# Tuning a nanobody against a nuclease A inhibitor family protein

The starting design is a 117-residue nanobody that uses both its framework and its CDR loops to sit against the target, a nuclease A inhibitor family protein from Gemmatimonadota. All structures and binding effects described here are computed rather than measured.

Target sequence: MPQSSSSSPDPALRERLERAAEGLTYTSESDRPFEFFFLPGAGDAPPGAQAFGTLIGAEGAVEERDLDDFFMRHVETVDPYDAQAQRIRPRYEALRETLRTALRGTTVYRTGRIQVQCYVVGGDGRGNLAGVRTVAVET

Starting nanobody: EVQLVESGGGLVQPGRSLTLSCAASGSVPGKYIEGWYRQAPGKQRELVAAIANGNTYYADSVKGRFTISRDNAKNSIYLQMNSLRPEDTALYYCARVILFVSEINYWGQGTQVTVSS

This is the structural model for those sequences.
């Protein structure tokens, strides 16, 4: 059996997520970019915070957050008088919708202190987890 | 460059045990997850067991029957498979999945396990 596409990212999915996230950052006490995330063979849906933490080798607890809550600061609660933020808001809205519709059961896992690793992940329909990763700086 | 070599597969009767070994030579930059995957004919490759940072993960289909372990001195991981069933028949691969560079994964060539009466 040759290495199948199920053990590596679907190129179309990767391109779709990378294009949607291109040039965007997650704004916290820092502005960190989104990077493609892929974990082969981990199932058709996110496995829960504890299991996810084990799979990524997390050193501490992992918490789960809702996709809409994670993106709210870039979409729903953007200052209407911040012209720059309003100009880019449609890109964040599109990224959120892309993550919701391209993946199955999309959720957010967060782990770490101060430099919080954030994983927006869902099932890729081929038995893998895929999504995007970023870092939130929180003191 | 890392090379991963699996061994220990074979033909066994249901209810018997096998131990798979995966020896790694060379080095992998960065942090990685080590795991055993399997692929049966006509099915997707699935993660069976993983070990990272001292913690272990098992797929539900093998919990209580399979045990993953690591020998740091030999740069090797093992899969102890007890109470084998016909549905465990598959090509078994060891892998190293690089954290934070999700596209780069290292795979062995696989070792066949066949469970048949």
């Amino acid at each position: 059996m040759p290495q199948s596409s199920s053990s590596s990212p679907d190129p179309a999915l990767r391109e779709r997520l990378e294009r949607a996230a291109e040039g965007l950052t997650y704004t916290s006490e820092s502005d960190r970019p989104f990077e493609f995330f892929f974990l082969p063979g981990a199932g058709d849906a996110p496995p829960g915070a504890q299991a996810f933490g084990t799979l990524i080798g997390a050193e501490g607890a992992v918490e789960e957050r809702d996709l809409d809550d994670f993106f709210m600061r870039h979409v729903e609660t953007v200052d209407p008088y911040d012209a720059q933020a309003q100009r880019i808001r449609p890109r964040y809205e599109a990224l959120r919708e892309t993550l919701r519709t391209a993946l199955r059961g999309t959720t957010v896992y967060r782990t770490g202190r101060i430099q919080v690793q954030c994983y927006v992940v869902g099932g890729d329909g081929r038995g893998n987890l895929a999504g995007v990763r970023t870092v939130a700086v929180e003191t | 460059e890392v090379q991963l070599v699996e061994s220990g597969g074979g033909l066994v009767q249901p209810g018997r045990s096998l131990t798979l070994s995966c020896a790694a030579s060379g080095s992998v930059p960065g942090k990685y997850i080590e795991g055993w995957y399997r692929q049966a004919p006509g099915k997707q490759r699935e993660l069976v067991a993983a070990i990272a940072n001292g913690n272990t993960y098992y797929a539900d289909s093998v919990k209580g029957r399979f045990t993953i372990s690591r020998d740091n001195a030999k740069n090797s991981i093992y899969l102890q498979m007890n109470s084998l069933r016909p549905e465990d028949t598959a090509l078994y691969y060891c892998a190293r999945v690089i954290l934070f560079v999700s596209e780069i994964n290292y795979w062995g060539q696989g070792t066949q396990v066949t469970v048949s009466s």

Numbering runs sequentially along each chain and follows no antibody scheme. Framework residues Y37 and L47 hydrogen-bond to the backbone of the target's P40–G41 loop, while framework Q44 and W107 meet target R126 and S7. The binder's I33, N53, Y57 and L99 gather around the end of a target helix, from T54 to G57. In CDR3, V97 rests on target P40, F100 lies against target R133, S102 bonds to the backbone of target F38, and E103 forms a salt bridge with target R14.

Each step changes the current lead, meaning the best nanobody so far, and is compared with it.

## Step 1: Y57R, L99I and E103R

If Y57R, L99I and E103R were the only differences from the start, would binding stay the same? No, it is predicted to fall sharply, and the starting design remains the lead.

The original residues all touch the target: Y57 at T54 and L55, L99 at I56, and E103 at R14. The variant cannot be placed reliably. E103R puts a positive charge where a negative one paired with target R14, a plausible source of harm, but the changes are not separated.

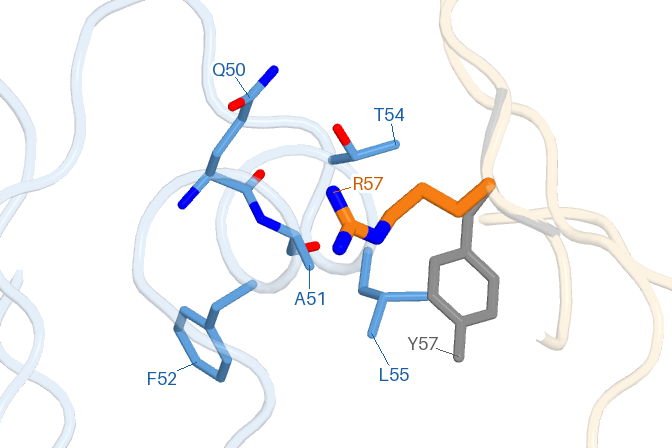
Y57R, laid onto the earlier design's pose near target A51, T54 and L55, with the old side chain gray, the new one orange and target residues blue. The close-ups each come from a single predicted structure, whose polar contacts are dashed; the text counts only contacts that most of the models share.

## Step 2: N55R

Does N55R make this nanobody a weaker binder? Yes, it is predicted to be weaker, and the change is not kept.

Binder N55, in CDR2, only grazes target T54 and A58. Arginine lies against T54 and hydrogen-bonds to the backbone of target G53 and A58, but binder Q44 loses its bond to the backbone of target R126. The local gain may come at the expense of the fit elsewhere.

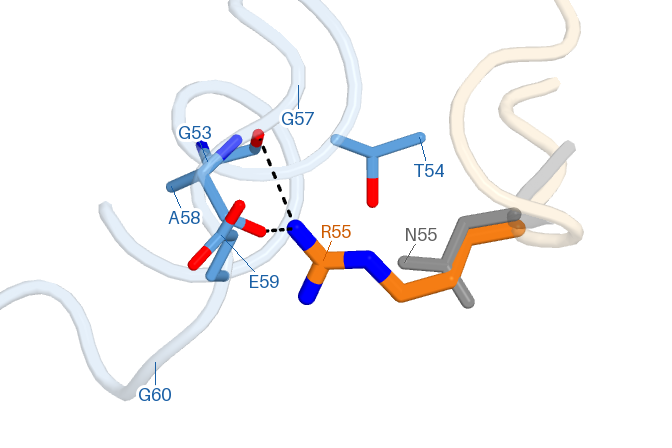
N55R beside target G53, T54, G57 and A58.

## Step 3: N55Y

True or false: N55Y would cost the nanobody some binding. True, and the predicted loss is large, so the lead stands.

Asparagine's light touch on target T54 and A58 gives way to a variant with no dependable binding position. There is little contact to lose here, so the rigid ring may simply be hard to accommodate in this version of the nanobody.

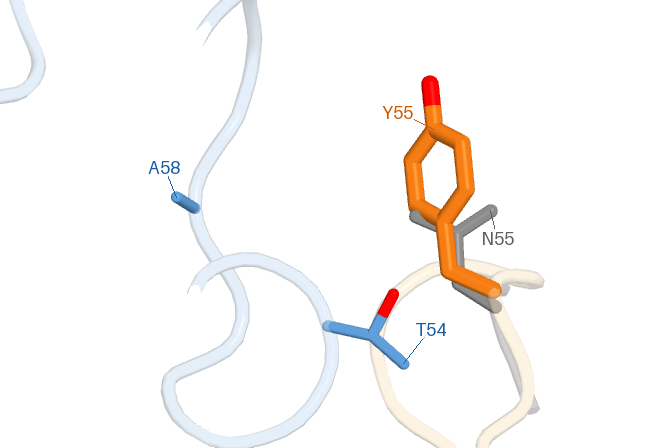
N55Y with target T54 and A58.

## Step 4: Y57V

Does Y57V reduce affinity for the target? Yes, computed affinity drops steeply, and the tyrosine stays.

Binder Y57 lies against T54 and L55 on the target helix. With valine there, no convincing complex emerges. Valine is hydrophobic but short, which suggests that this position needs the reach and broad face of the ring.

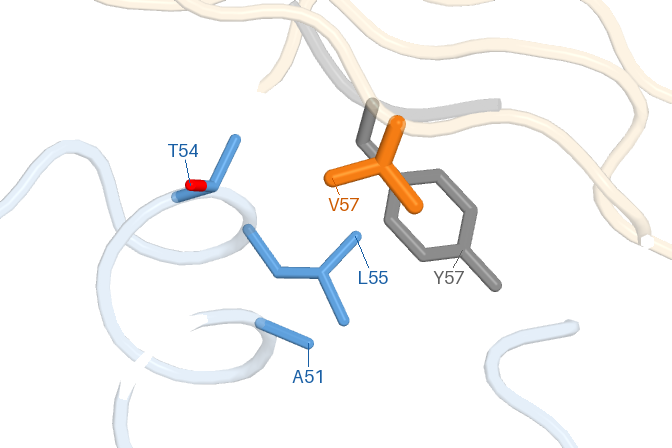
Y57V near target A51, T54 and L55.

## Step 5: K31Y, N53Y and S102L

Good or bad for binding: K31Y, N53Y and S102L together? Very bad, by prediction, and none is carried forward.

In the current lead, K31 has no lasting contact, N53 touches target G57 and bonds to its backbone, and S102 does likewise at target F38. The variant's placement is uncertain. Larger side chains could crowd those close approaches to the backbone, though no single change can be blamed.

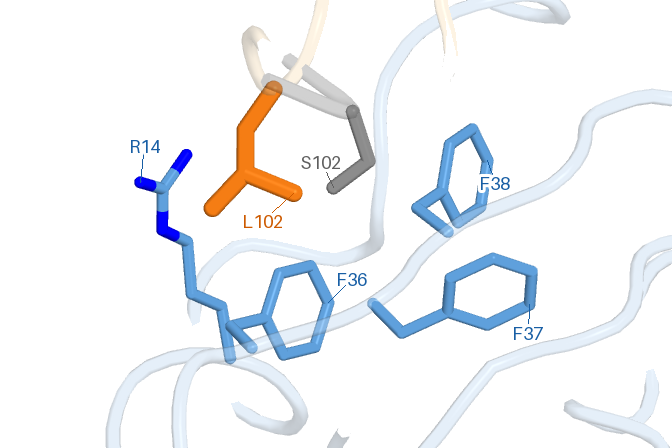
S102L near target R14, F36, F37 and F38.

## Step 6: S102M

Suppose S102M is introduced: what happens to binding? Predicted binding stays about level, and the lead keeps its serine.

Methionine gives up the hydrogen bond to the backbone of target F38 and lies against both target F37 and F38. The added nonpolar contact may roughly repay the lost bond.

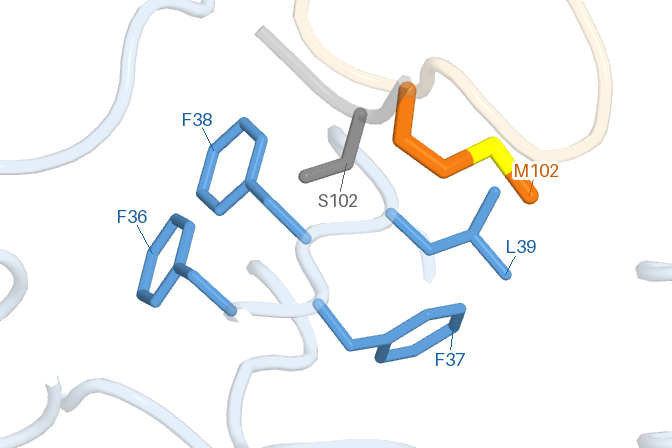
S102M alongside target F36, F37, F38 and L39.

## Step 7: F100S

If F100S were the only difference from the current lead, would binding remain the same? No, it is predicted to increase, and this variant becomes the lead.

The binder's F100 rests against target R133, whereas serine hardly reaches it. Less contact does not itself explain a gain. Perhaps a small polar residue lets CDR3 settle more comfortably than the bulky ring does.

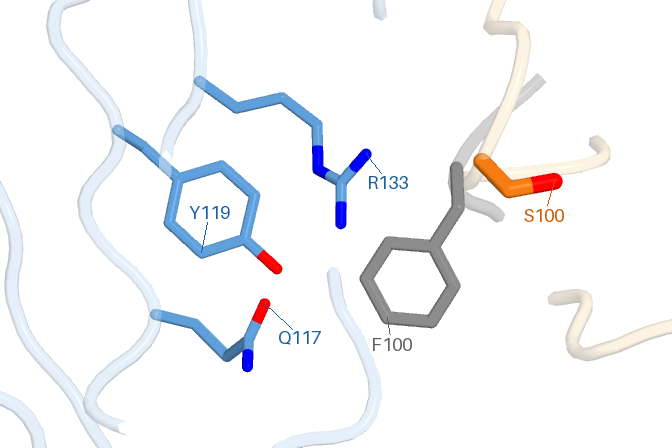
F100S near target Q117, Y119 and R133.

## Step 8: N55R, S100F and S102N

Would N55R, S100F and S102N make a weaker binder? Yes, one predicted to be much weaker, so the lead is unchanged.

Beforehand, binder N55 skims target T54, S100 skims target R133, and S102 has no consistent contact in this lead. Afterward, there is no trustworthy arrangement to inspect. The set undoes the helpful F100S and repeats a change that hurt on its own. Either could contribute, and the effect of S102N is unknown.

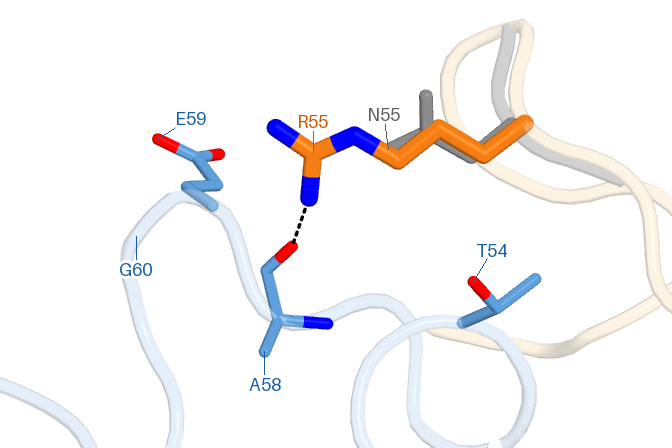
N55R with target T54, A58, E59 and G60.

## Step 9: A52V

True or false: A52V would sacrifice some binding. False; the predicted gain is large, and A52V joins F100S in the current lead.

Alanine at this CDR2 position only brushes target T54 and G57. Valine reaches target L55, the helix leucine that binder I33 also touches. Its branched side chain probably fills out a hydrophobic cluster around that leucine.

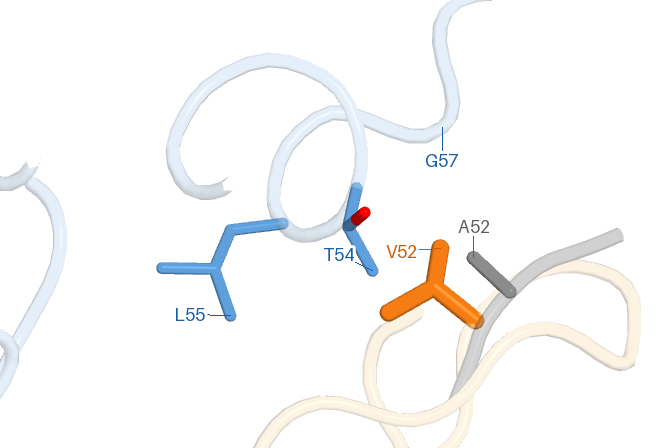
A52V beside target T54, L55 and G57.

## Step 10: I33S, V52D and N105V

Do I33S, V52D and N105V reduce affinity? Yes, modelled affinity falls a long way, and all are dropped.

In the lead, I33 and V52 sit against target L55, and N105 hydrogen-bonds to the backbone of target S7. The variant finds no reliable seat. Serine and charged aspartate are poor partners for leucine, and valine's side chain cannot hydrogen-bond, so any of the changes could be responsible.

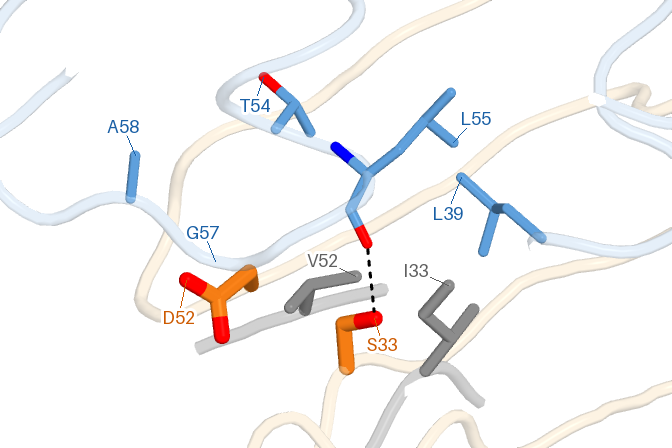
V52D and I33S near target L39, T54, L55 and G57.

## Step 11: Y106E

Is Y106E good or bad for binding? Bad, according to the prediction, so the lead retains Y106.

Neither residue at this CDR3 position keeps in contact with the target. Binder W107 even gains a hydrogen bond to target S7, so the contacts leave the loss unexplained.

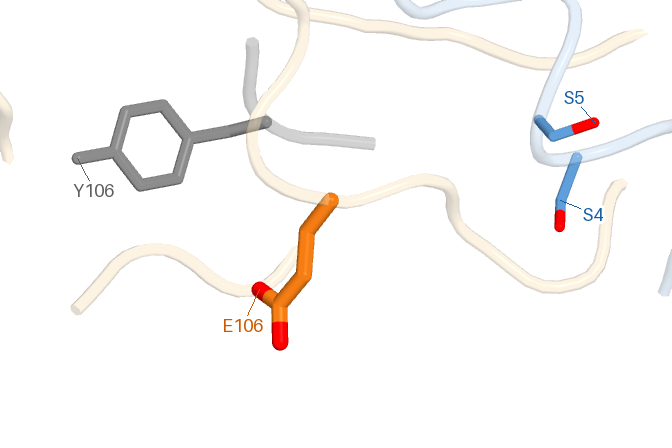
Y106E with target S4 and S5.

## Step 12: S102T

What happens to binding if S102T goes in? It is expected to stay roughly where it is, and the change is not adopted.

Threonine retains a hydroxyl group, and the bond to the backbone of target F38 persists. Elsewhere, binder E103 gains contact with F38 while binder I33 loses touch with target L55. Conserved chemistry and offsetting shifts would fit the even result.

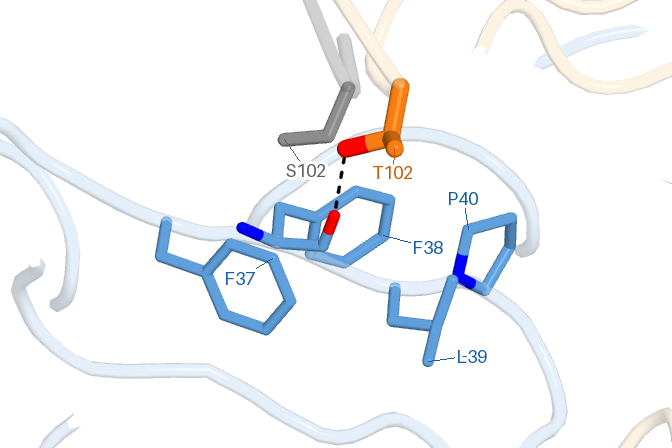
S102T alongside target F37, F38, L39 and P40.

## Step 13: I33L, N55R and V101N

With I33L, N55R and V101N as the only differences, would binding match the current lead's? No, it is predicted to rise, and all three enter the lead.

Binder L33 touches target L55, as isoleucine did. R55 turns a glancing contact with target T54 into close packing and a hydrogen bond, and also bonds to the backbone of target A58. Binder position 101 has no stable contact before or after. Meanwhile, binder S102 gains contact with target L39, and E103 with target F38.

It is tempting to credit the arginine, but N55R alone hurt the starting design. The gain belongs to the combination, in a nanobody that already carries V52 and S100.

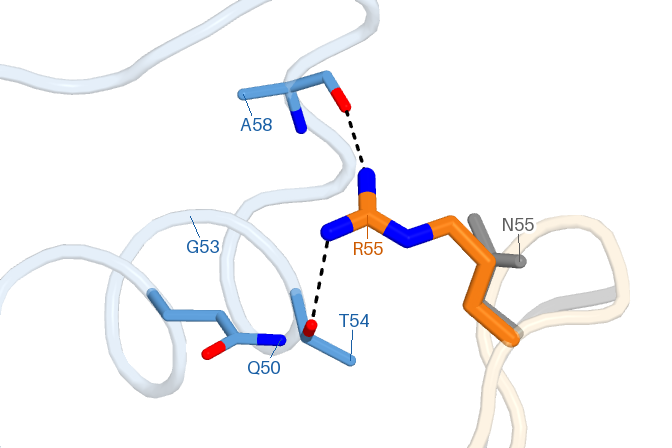
N55R near target Q50, G53, T54 and A58.

## Step 14: R55S, V97G and N105D

Is the nanobody a weaker binder with R55S, V97G and N105D? Yes, predicted binding weakens, and the lead stays as it is.

Binder S55 lacks arginine's hydrogen bonds and scarcely meets target T54. G97 loses valine's contact with target P40, and D105 loses the bond to the backbone of target S7. Binder I104 now touches P40, but L33 slips off target L55 and S102 lets go of target F38 and L39. The loosening appears widespread and cannot be traced to one change.

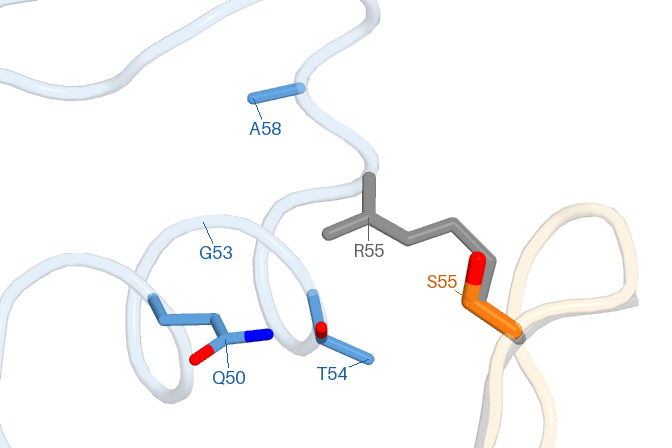
R55S with target Q50, G53, T54 and A58.

## Step 15: R55Y

True or false: R55Y would cost some binding. False; predicted binding is about the same, and the lead keeps R55.

Tyrosine merely grazes target T54 and loses the hydrogen bonds to target T54 and A58, suggesting that those bonds add little overall. Tyrosine here was very damaging in step 3, so what this position tolerates seems to depend on the rest of the nanobody.

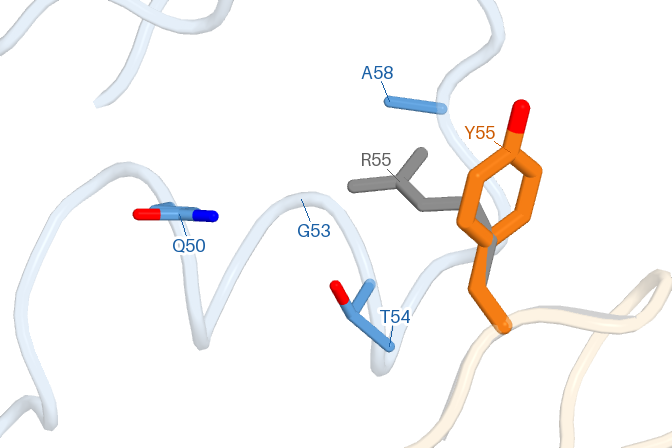
R55Y beside target Q50, G53, T54 and A58.

## Step 16: I98P

Does I98P lower affinity for the target? Yes, computed affinity falls, and the change is left out.

Neither side chain holds a contact with the target, but proline restricts the backbone and may reshape CDR3. Binder S102 loses its grip on target F38 and L39, and E103 leaves target P9. New contacts form between binder R45 and target S7, binder V52 and target G57, and the backbone of binder L99 and target R133, but apparently they do not compensate.

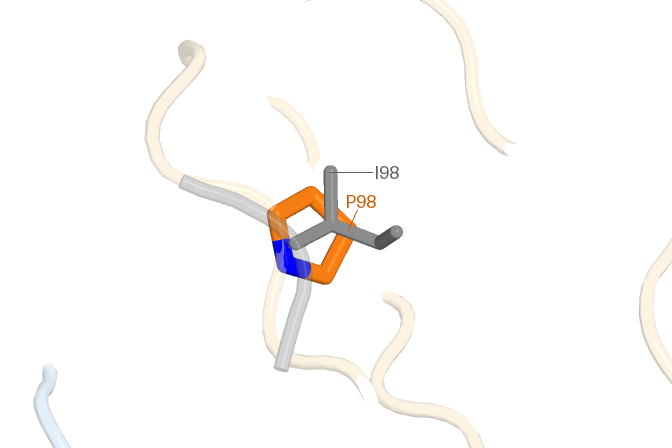
I98P, with no target residue close enough to be drawn.

## The resulting design

The best design overall comes from step 13 and carries I33L, A52V, N55R, F100S and V101N. It is predicted to bind far better than the start, and its interface is modelled with confidence.

Final nanobody: EVQLVESGGGLVQPGRSLTLSCAASGSVPGKYLEGWYRQAPGKQRELVAAIVNGRTYYADSVKGRFTISRDNAKNSIYLQMNSLRPEDTALYYCARVILSNSEINYWGQGTQVTVSS

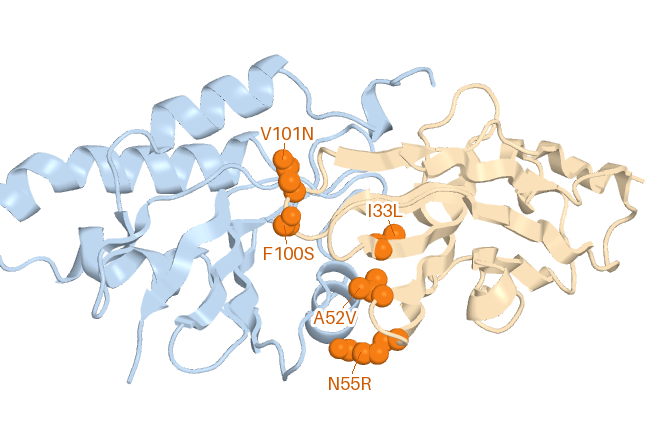
The whole final complex, with the target pale blue, the binder pale orange and the side chains that differ from the start as orange spheres.

## What this target wants from a binder

The predictions favor hydrophobic side chains around target L55: valine at binder position 52, tyrosine at 57, and leucine or isoleucine at 33, with L99 against neighboring target I56. V52 and Y57 have the clearest support, because single changes isolate them.

The favored designs also cover the target's P40–G41 loop with Y37, L47 and V97. They pair acidic E103 with target R14, place N105 and W107 at target S7, and set Q44 against the target's G125–G127 loop, although none of these binder residues is tested alone. Near target F38, serine, threonine and methionine serve about equally at binder position 102, while position 100 does better with serine than phenylalanine. Binder position 55 depends on context, with arginine and tyrosine both harmful in the starting design yet interchangeable in the final one.

The predictions argue against shortening binder Y57 to valine, and against proline at 98 or glutamate at 106, even though those last two positions make no lasting contact. Less directly, from combined changes, they discourage polar or charged replacements facing target L55, a positive charge facing target R14, and removal of the side chain at binder position 97.